A minibinder against uracil phosphoribosyltransferase

The target is uracil phosphoribosyltransferase from Verrucomicrobiota, a salvage enzyme that converts uracil to UMP. The sequence used here may represent only one domain of the protein, and its partner is a minibinder of 68 residues. All structures and binding outcomes described here are computed, and none has been measured.

Target sequence: MTTPNLKIIEHPLVAAKLSILRAKTTAPEEFRRNMQEIAMLLLCEAAHAWTTTPIELETPLKKCEGQILARPIVFVPILRAGLGMLEGMLRVLPEASVGHIGLYRDEETLRPVSYFCRLPVNLSEAQVVLVDPMLATGYSAREAASMLKARGAKRIQFICLVACPPGIEQLHSVHPDVTIVTAAIDPELNKFGFIVPGLGDAGDRYFGTG

Starting binder sequence: GLYYVTRDEFAAYHQKAFGNAELFLRIFNVGEDDEEAVLTDDDLKLLKIYAEEYGATDEFEEFMKLVQ

Folding the sequences together gives this model.
């Protein structure tokens, strides 16, 4: 562990599903299903940091004390690749609010260009879960976190499938308080800013484009 | 501006285009008791983004004929 706000999830199911996502032979339907499933597992791991408050409830047999989440949860996928992970997370927590941040990477500069931002109000009270399958150069995650903080967000977790050291450093250089939750760290970026070995273009593989 | 379509039309489009009406009712905050989806300009942009990413632009164009 090279930073205090980095969690690498070493779970057998996460490892197995990540391998399915990495394999170039995985068909689009299988890729979509496993993307949703790994996102559910990573969300559960990220939620260890969350808190609950007690409530009174009644089972068919008896009154008892239960628990509810203490804060509203907001999922924020970075478009477009983050959409696949969002689907899985909403199966676990359908009551969460959803924001959307649209960024694309300039192919020459590798810097983000914003084209869309739709965020819930009152982010200051929420636990925000920022989502993108890849933390490569880190500029998209950095920009998205800055946009969220400008709207009042105070508690941001970033969940990805694969991170690379340059991307982690880039995000934490501006947002050291953002916890990164990832299934793997891969050693390098290629000259086009792609993580290697990675899993290819997560968006293209999820949507069957490319 | 503001744009309107019935809840049933909104749900039918998303069921046909994506196989998942419930997910998109949730994403766009269309509740069980709402008779209409009330959509902003940003909502329309988001609907178009989803249609393009899922390869459902033909379905989206037909849906947009219903939007008031």
């Amino acid at each position: 562990m090279t930073t205090p706000n980095l969690k690498i999830i070493e779970h057998p199911l996460v490892a197995a599903k990540l391998s399915i996502l990495r394999a170039k032979t995985t068909a689009p339907e299988e890729f979509r299903r496993n993307m949703q499933e790994i996102a559910m597992l990573l969300l559960c791991e990220a939620a260890h940091a969350w808190t609950t408050t007690p409530i009174e409830l009644e089972t068919p047999l008896k009154k008892c004390e239960g628990q509810i989440l203490a804060r509203p949860i907001v999922f924020v996928p970075i478009l477009r690749a983050g959409l696949g992970m969002l689907e899985g997370m909403l199966r676990v927590l359908p009551e969460a609010s959803v924001g959307h941040i649209g960024l694309y990477r300039d192919e020459e500069t590798l810097r983000p260009v914003s084209y869309f931002c739709r965020l819930p109000v009152n982010l200051s009270e929420a636990q925000v879960v920022l989502v993108d399958p890849m933390l490569a150069t880190g500029y998209s995650a950095r920009e998205a976190a800055s946009m969220l903080k400008a709207r009042g967000a105070k508690r941001i977790q970033f969940i990805c499938l694969v991170a690379c050291p340059p991307g982690i450093e880039q995000l934490h250089s501006v947002h050291p308080d953002v916890t990164i939750v990832t299934a793997a760290i891969d050693p390098e970026l290629n000259k086009f800013g792609f993580i290697v070995p990675g899993l290819g273009d997560a968006g293209d593989r999820y949507f069957g484009t490319g | 501006g503001l744009y309107y379509v019935t809840r049933d039309e909104f749900a039918a489009y998303h069921q046909k285009a994506f196989g998942n009406a419930e997910l998109f009712l949730r994403i766009f905050n269309v509740g069980e008791d709402d008779e209409e989806a009330v959509l902003t300009d940003d909502d329309l942009k988001l609907l178009k983004i989803y249609a393009e990413e899922y390869g459902a632009t033909d379905e989206f164009e037909e849906f947009m004929k219903l939007v008031q």

The site on the target spans helices, strands and loops. Its helical part offers the nonpolar side chains of Leu83, Leu90 and Phe207 among the charges of Arg80, Glu87 and Arg91. The strands contribute His100, Tyr115, Phe116 and Arg118, and the loops add Leu79 and Pro94.

The starting binder meets this surface with its second and third helices. On the second, Leu23 lies against target Glu87 and Leu90, and Arg26 hydrogen bonds to the target backbone from Pro94 to Ala96. On the third, Lys45, Leu46 and Ile49 gather around target Phe116, while Tyr50 and Tyr54 hydrogen bond to target His100 and Glu87, respectively. Salt bridges join binder Asp43 to target Arg118 and binder Glu53 to target Arg80. Each mutant is made from, and compared with, the best design so far, called the baseline.

When N29R+E53A is introduced, the predicted complex with the target is much tighter. In a binder loop, Asn29 only grazes target Arg118, and the arginine that succeeds it makes similarly faint contact with Ser97 and Pro120. On the third helix, Ala53 gives up the salt bridge to target Arg80 but stays against Phe207. A charged group must shed water to enter an interface, and beside an aromatic ring that cost may exceed what a salt bridge repays. This is an inference, since the two replacements arrive together. Both are carried forward in the new baseline.

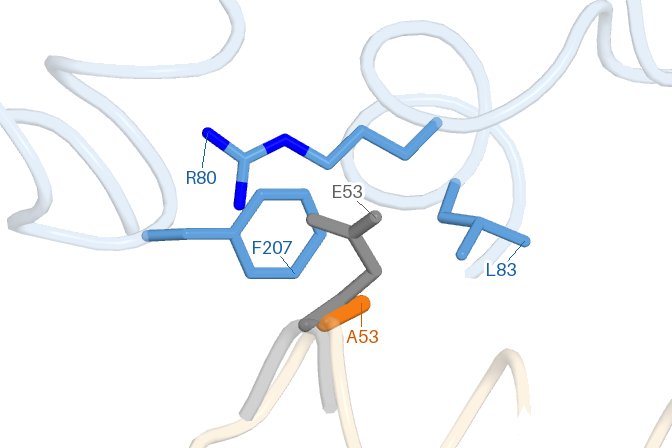
The E53A replacement is shown with the old side chain in gray, the new one in orange, and target Arg80, Leu83 and Phe207 in blue. Here and below, any dashes link polar atoms that lie close in one sampled model; a bond that most other predictions lack is treated as absent in the text.

I27R leaves the design a much weaker binder in the prediction. Ile27, on the binder's second helix, lightly brushes target Leu90 and His100. Arginine there forms a salt bridge with target Glu87, and binder Tyr54 loses its hydrogen bond to that same glutamate. The new ion pair may thus displace a more useful interaction, while also bringing charge to a partly nonpolar patch. The baseline keeps Ile27.

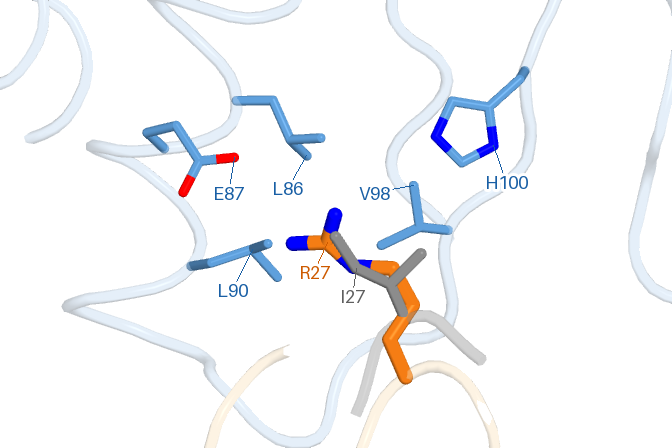
I27R is shown with target Leu86, Glu87, Leu90, Val98 and His100.

In this model, I49V+Y54E appears to leave the binder far worse at binding the target. Val49 retains target Phe116 but exchanges Leu79 for Tyr115. Where Tyr54 hydrogen bonds to target Glu87 and rests against Phe207, Glu54 only skims Arg80 and Phe207. The whole binder shifts: its Asn20 now bonds to Glu87, and its Arg26 takes over from Leu23 against target Leu90. Losing the aromatic ring and placing an acid near Glu87 are plausible causes, although the valine may contribute. Neither replacement is kept.

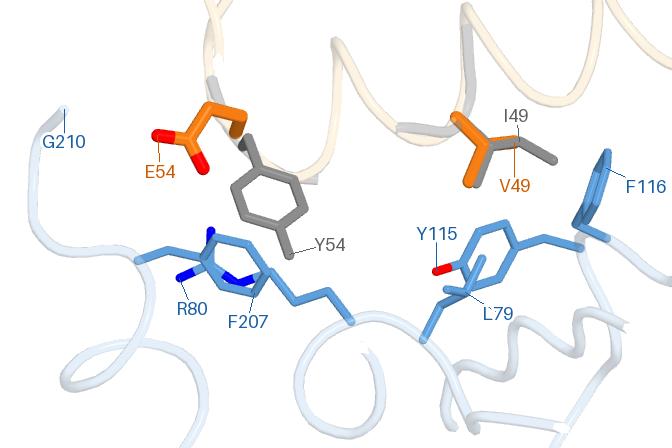
I49V+Y54E is shown with the old binder laid onto the new pose, near target Leu79, Arg80, Tyr115, Phe116 and Phe207.

For A53P, the call is that predicted binding is down. Binder Ala53 contacts target Phe207, and proline reaches both Phe207 and Arg80, so the contacts alone do not explain the loss. The likely cause lies in the backbone, because proline lacks the amide hydrogen that a helix uses and may distort the turn that presents binder Tyr54. Alanine stays.

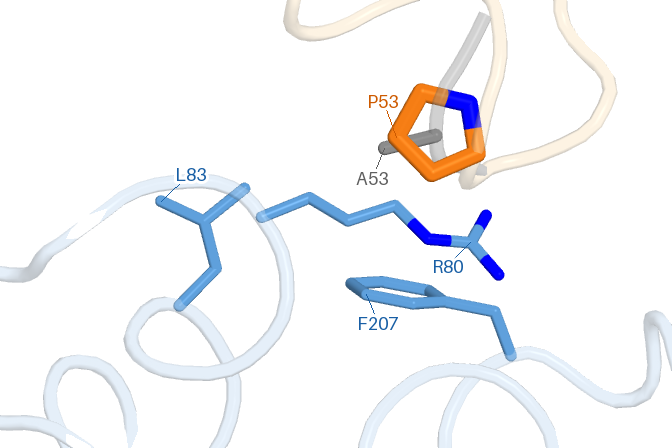
A53P is shown with target Arg80, Leu83 and Phe207.

If the binder undergoes D43E, its complex with the target is expected to form about as readily. Binder Asp43 makes a salt bridge with target Arg118, and glutamate preserves it while lying more closely along the arginine. Two flexible, oppositely charged side chains can apparently accommodate an extra methylene group. The baseline is unchanged.

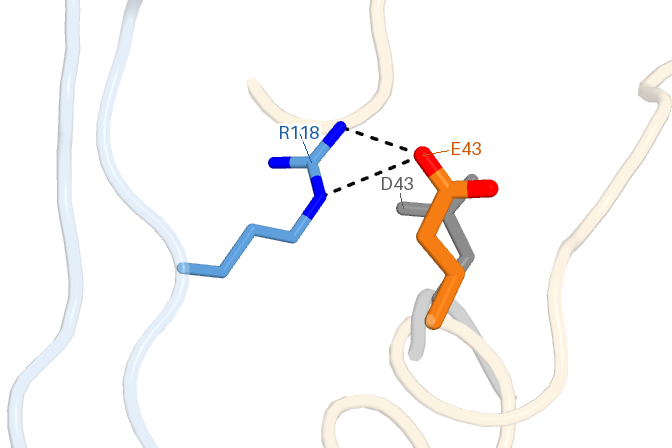
D43E is shown with target Arg118.

When K45I is introduced, the modelled complex is essentially no different in strength. Lysine and isoleucine at this binder position both lean on target Phe116. The hydrocarbon stem of lysine probably supplies as much nonpolar surface as the ring can use from this side. Lys45 is retained.

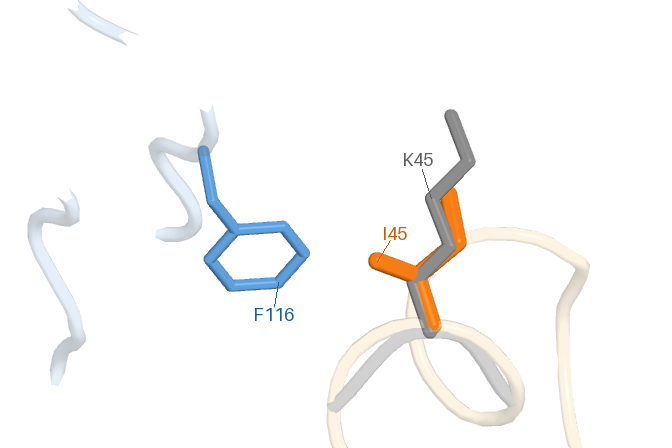
K45I is shown with target Phe116.

I49L is predicted to leave the design an about equally good binder. Binder Ile49 sits against target Leu79 and Phe116, whereas leucine sits against Tyr115 and Phe116. The isomers seem to trade one nonpolar neighbor for another at little cost, and Ile49 stays. Valine makes the same trade in I49V+Y54E, which points suspicion toward Y54E in that mutant.

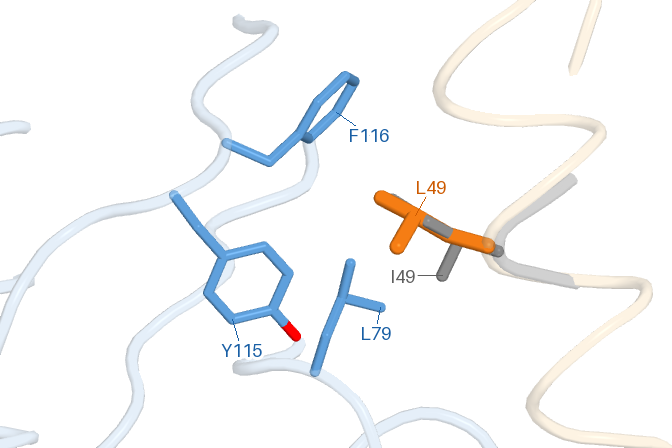
I49L is shown with target Leu79, Tyr115 and Phe116.

In this model, I27S+D43S appears to leave the binder worse at binding the target. The light contact of binder Ile27 with target Leu90 and His100 gives way to equally light contact of serine with Val98, His100 and Arg118. Binder Ser43 remains near Arg118 but has no charge with which to continue the salt bridge. The loss could come from the missing ion pair, the reduced nonpolar surface at position 27, or both. The baseline stands.

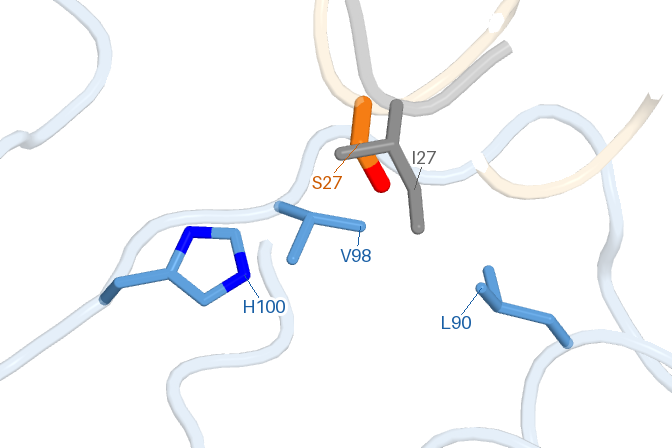
I27S is shown with target Leu90, Val98 and His100.

For Y54L, the call is that computed binding is sharply down. Leucine keeps the binder's contact with target Phe207, but loses both the hydrogen bond and the close fit that tyrosine has with Glu87. This single replacement isolates position 54 and suggests that hydrophobic bulk is insufficient there. Tyrosine, which is retained, seems to suit the spot because it offers a ring to the phenylalanine and a hydroxyl to the carboxylate.

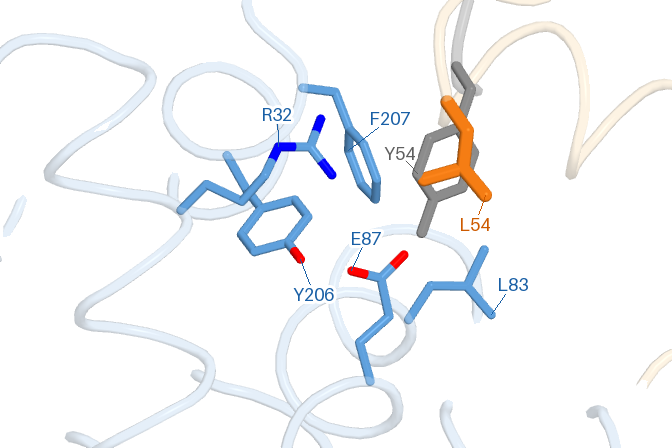
Y54L is shown with target Arg32, Leu83, Glu87, Tyr206 and Phe207.

If the binder undergoes D42F+A53Y, its complex is predicted to form far less readily. In the baseline, binder Asp42 lies just within reach of target Phe116 and Arg118, and Ala53 meets Phe207. The mutant cannot be placed reliably on the target, so its contacts offer no explanation. A tyrosine may be too large for the space that alanine occupies, but the phenylalanine could also be responsible. Both are discarded.

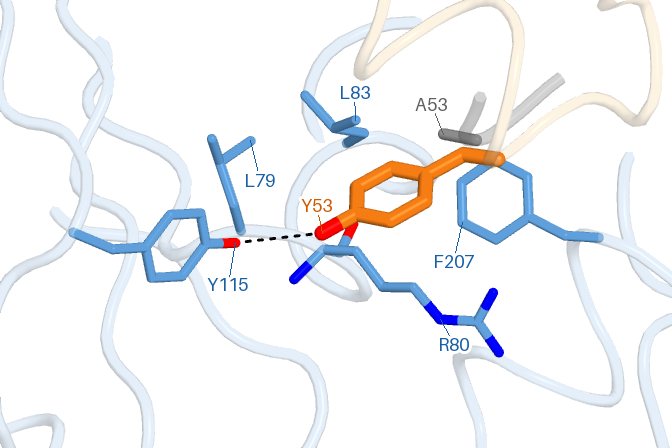
A53Y is shown with target Leu79, Arg80, Leu83, Tyr115 and Phe207.

When F24Q+R29Q is introduced, the predicted complex is about as tight as before. Binder position 24 has no lasting contact with the target as either residue. Gln29 loses the arginine's glancing contact with target Ser97 and Pro120, while binder Ile27 settles against Leu90. Unless these effects cancel, Arg29 matters little, which hints that E53A supplies the earlier gain. The baseline keeps Phe24 and Arg29.

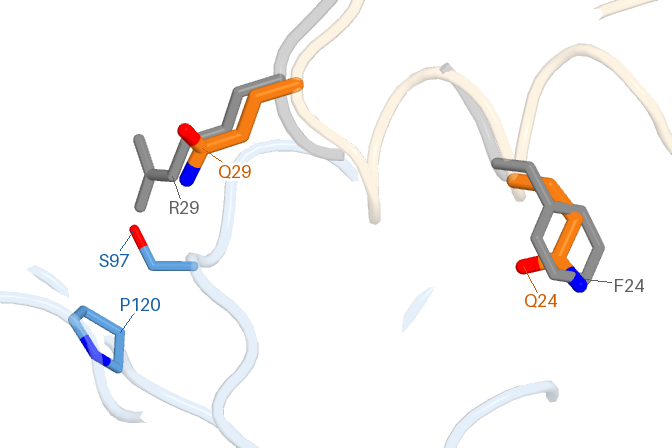
F24Q+R29Q is shown with target Ser97 and Pro120.

L23D leaves the design a stronger binder in the prediction. Leu23, on the binder's second helix, rests on target Leu90. Aspartate maintains that contact and adds a salt bridge to the neighboring Arg91. The short acid probably helps because it gains a charged partner without surrendering the existing contact. The replacement is carried forward, making the baseline L23D+N29R+E53A.

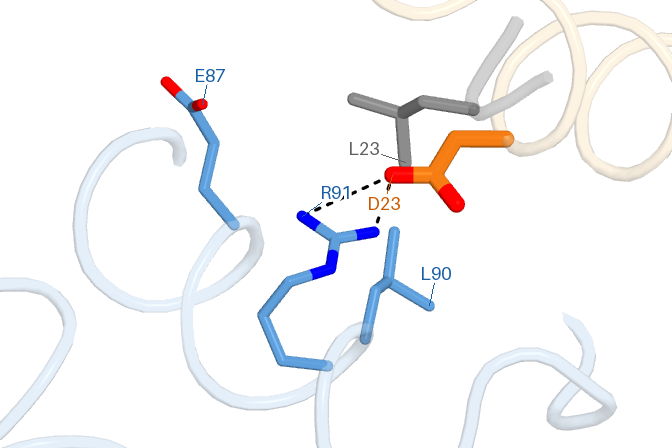
L23D is shown with target Glu87, Leu90 and Arg91.

In this model, D42N appears to leave the binder no better or worse at binding the target. Asp42 of the present baseline makes only marginal contact with target Phe116 and Cys117. Asparagine fits against Phe116 and hydrogen bonds to the backbone of Cys117. A bond at the rim of an interface often just replaces one to water, which may be why it brings no clear gain. Asp42 stays.

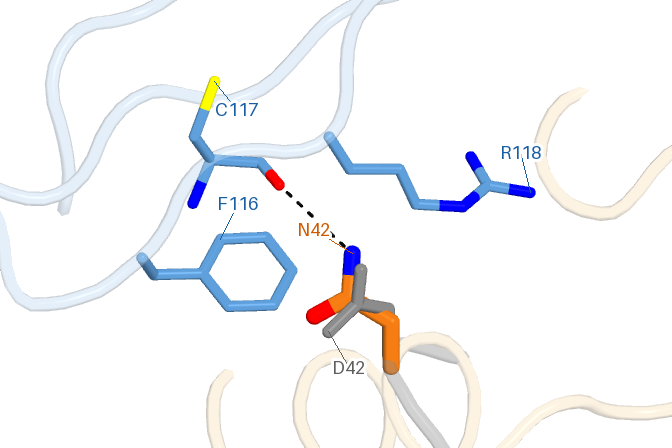
D42N is shown with target Phe116, Cys117 and Arg118.

For D42T, the call is that predicted binding is flat. Threonine turns the marginal contacts of binder Asp42 into closer ones with target Phe116 and Arg118. Aspartate, asparagine and threonine all fare alike, so the position seems tolerant of small polar residues, charged or not. The baseline is unchanged.

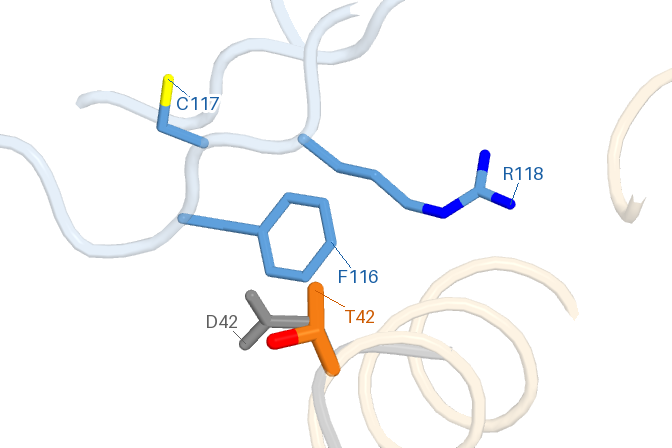
D42T is shown with target Phe116, Cys117 and Arg118.

If the binder undergoes R26K+A53E, its complex is expected to form much less readily. Binder Arg26 lies against target Pro94, whereas lysine scarcely reaches Pro94 and Glu95. Ala53 by now contacts both target Arg80 and Phe207, and glutamate keeps these contacts while restoring the original salt bridge to Arg80. Elsewhere, binder Arg29 moves against target Pro120. The result agrees with the idea that glutamate is costly at position 53 despite its ion pair, but the looser contact at position 26 may share the blame. Neither replacement is kept.

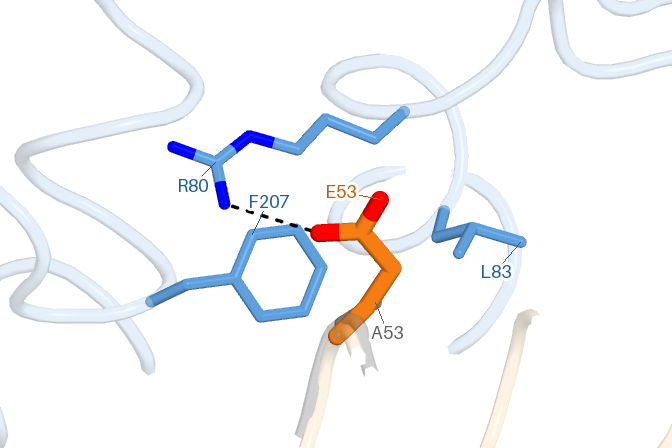
A53E is shown with target Arg80, Leu83 and Phe207.

The best design overall is L23D+N29R+E53A. It is predicted to bind far better than the starting binder, and its interface is modelled with confidence.

Final binder sequence: GLYYVTRDEFAAYHQKAFGNAEDFLRIFRVGEDDEEAVLTDDDLKLLKIYAEAYGATDEFEEFMKLVQ

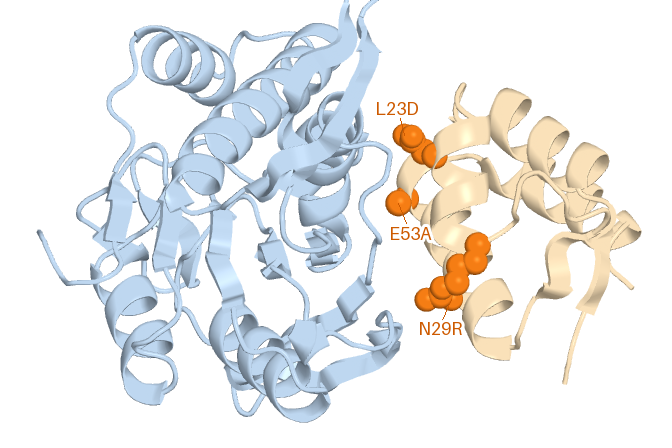
The whole final complex is shown with the target in pale blue, the binder in pale orange, and the side chains that differ from the start as orange spheres.

The predictions favor a binder whose third helix carries most of the interface. The clearest preference is for tyrosine at position 54, spanning target Glu87 and Phe207. Alanine is favored at 53, an acid of either length at 43 opposite target Arg118, and isoleucine or leucine at 49 against Phe116. Binder Leu46 and Tyr50 cover target Phe116, His100 and Leu83 between them, though neither is tested by replacement. Position 45 accepts lysine or isoleucine, and 42 accepts small polar residues. On the second helix, the predictions favor aspartate at 23, facing target Arg91, and less certainly isoleucine at 27 and arginine at 26. Binder Arg29 appears dispensable, and in the final complex it lies near the like charge of target Arg118.

The predictions argue against arginine at binder position 27, proline at 53 and leucine at 54. On the weaker evidence of double mutants, they also disfavor glutamate or tyrosine at 53, glutamate at 54 and removal of the acid at 43. A salt bridge on this surface appears worthwhile where it adds to existing contacts, and best avoided where it displaces the tyrosine's hydrogen bond or brings charge against target Phe207.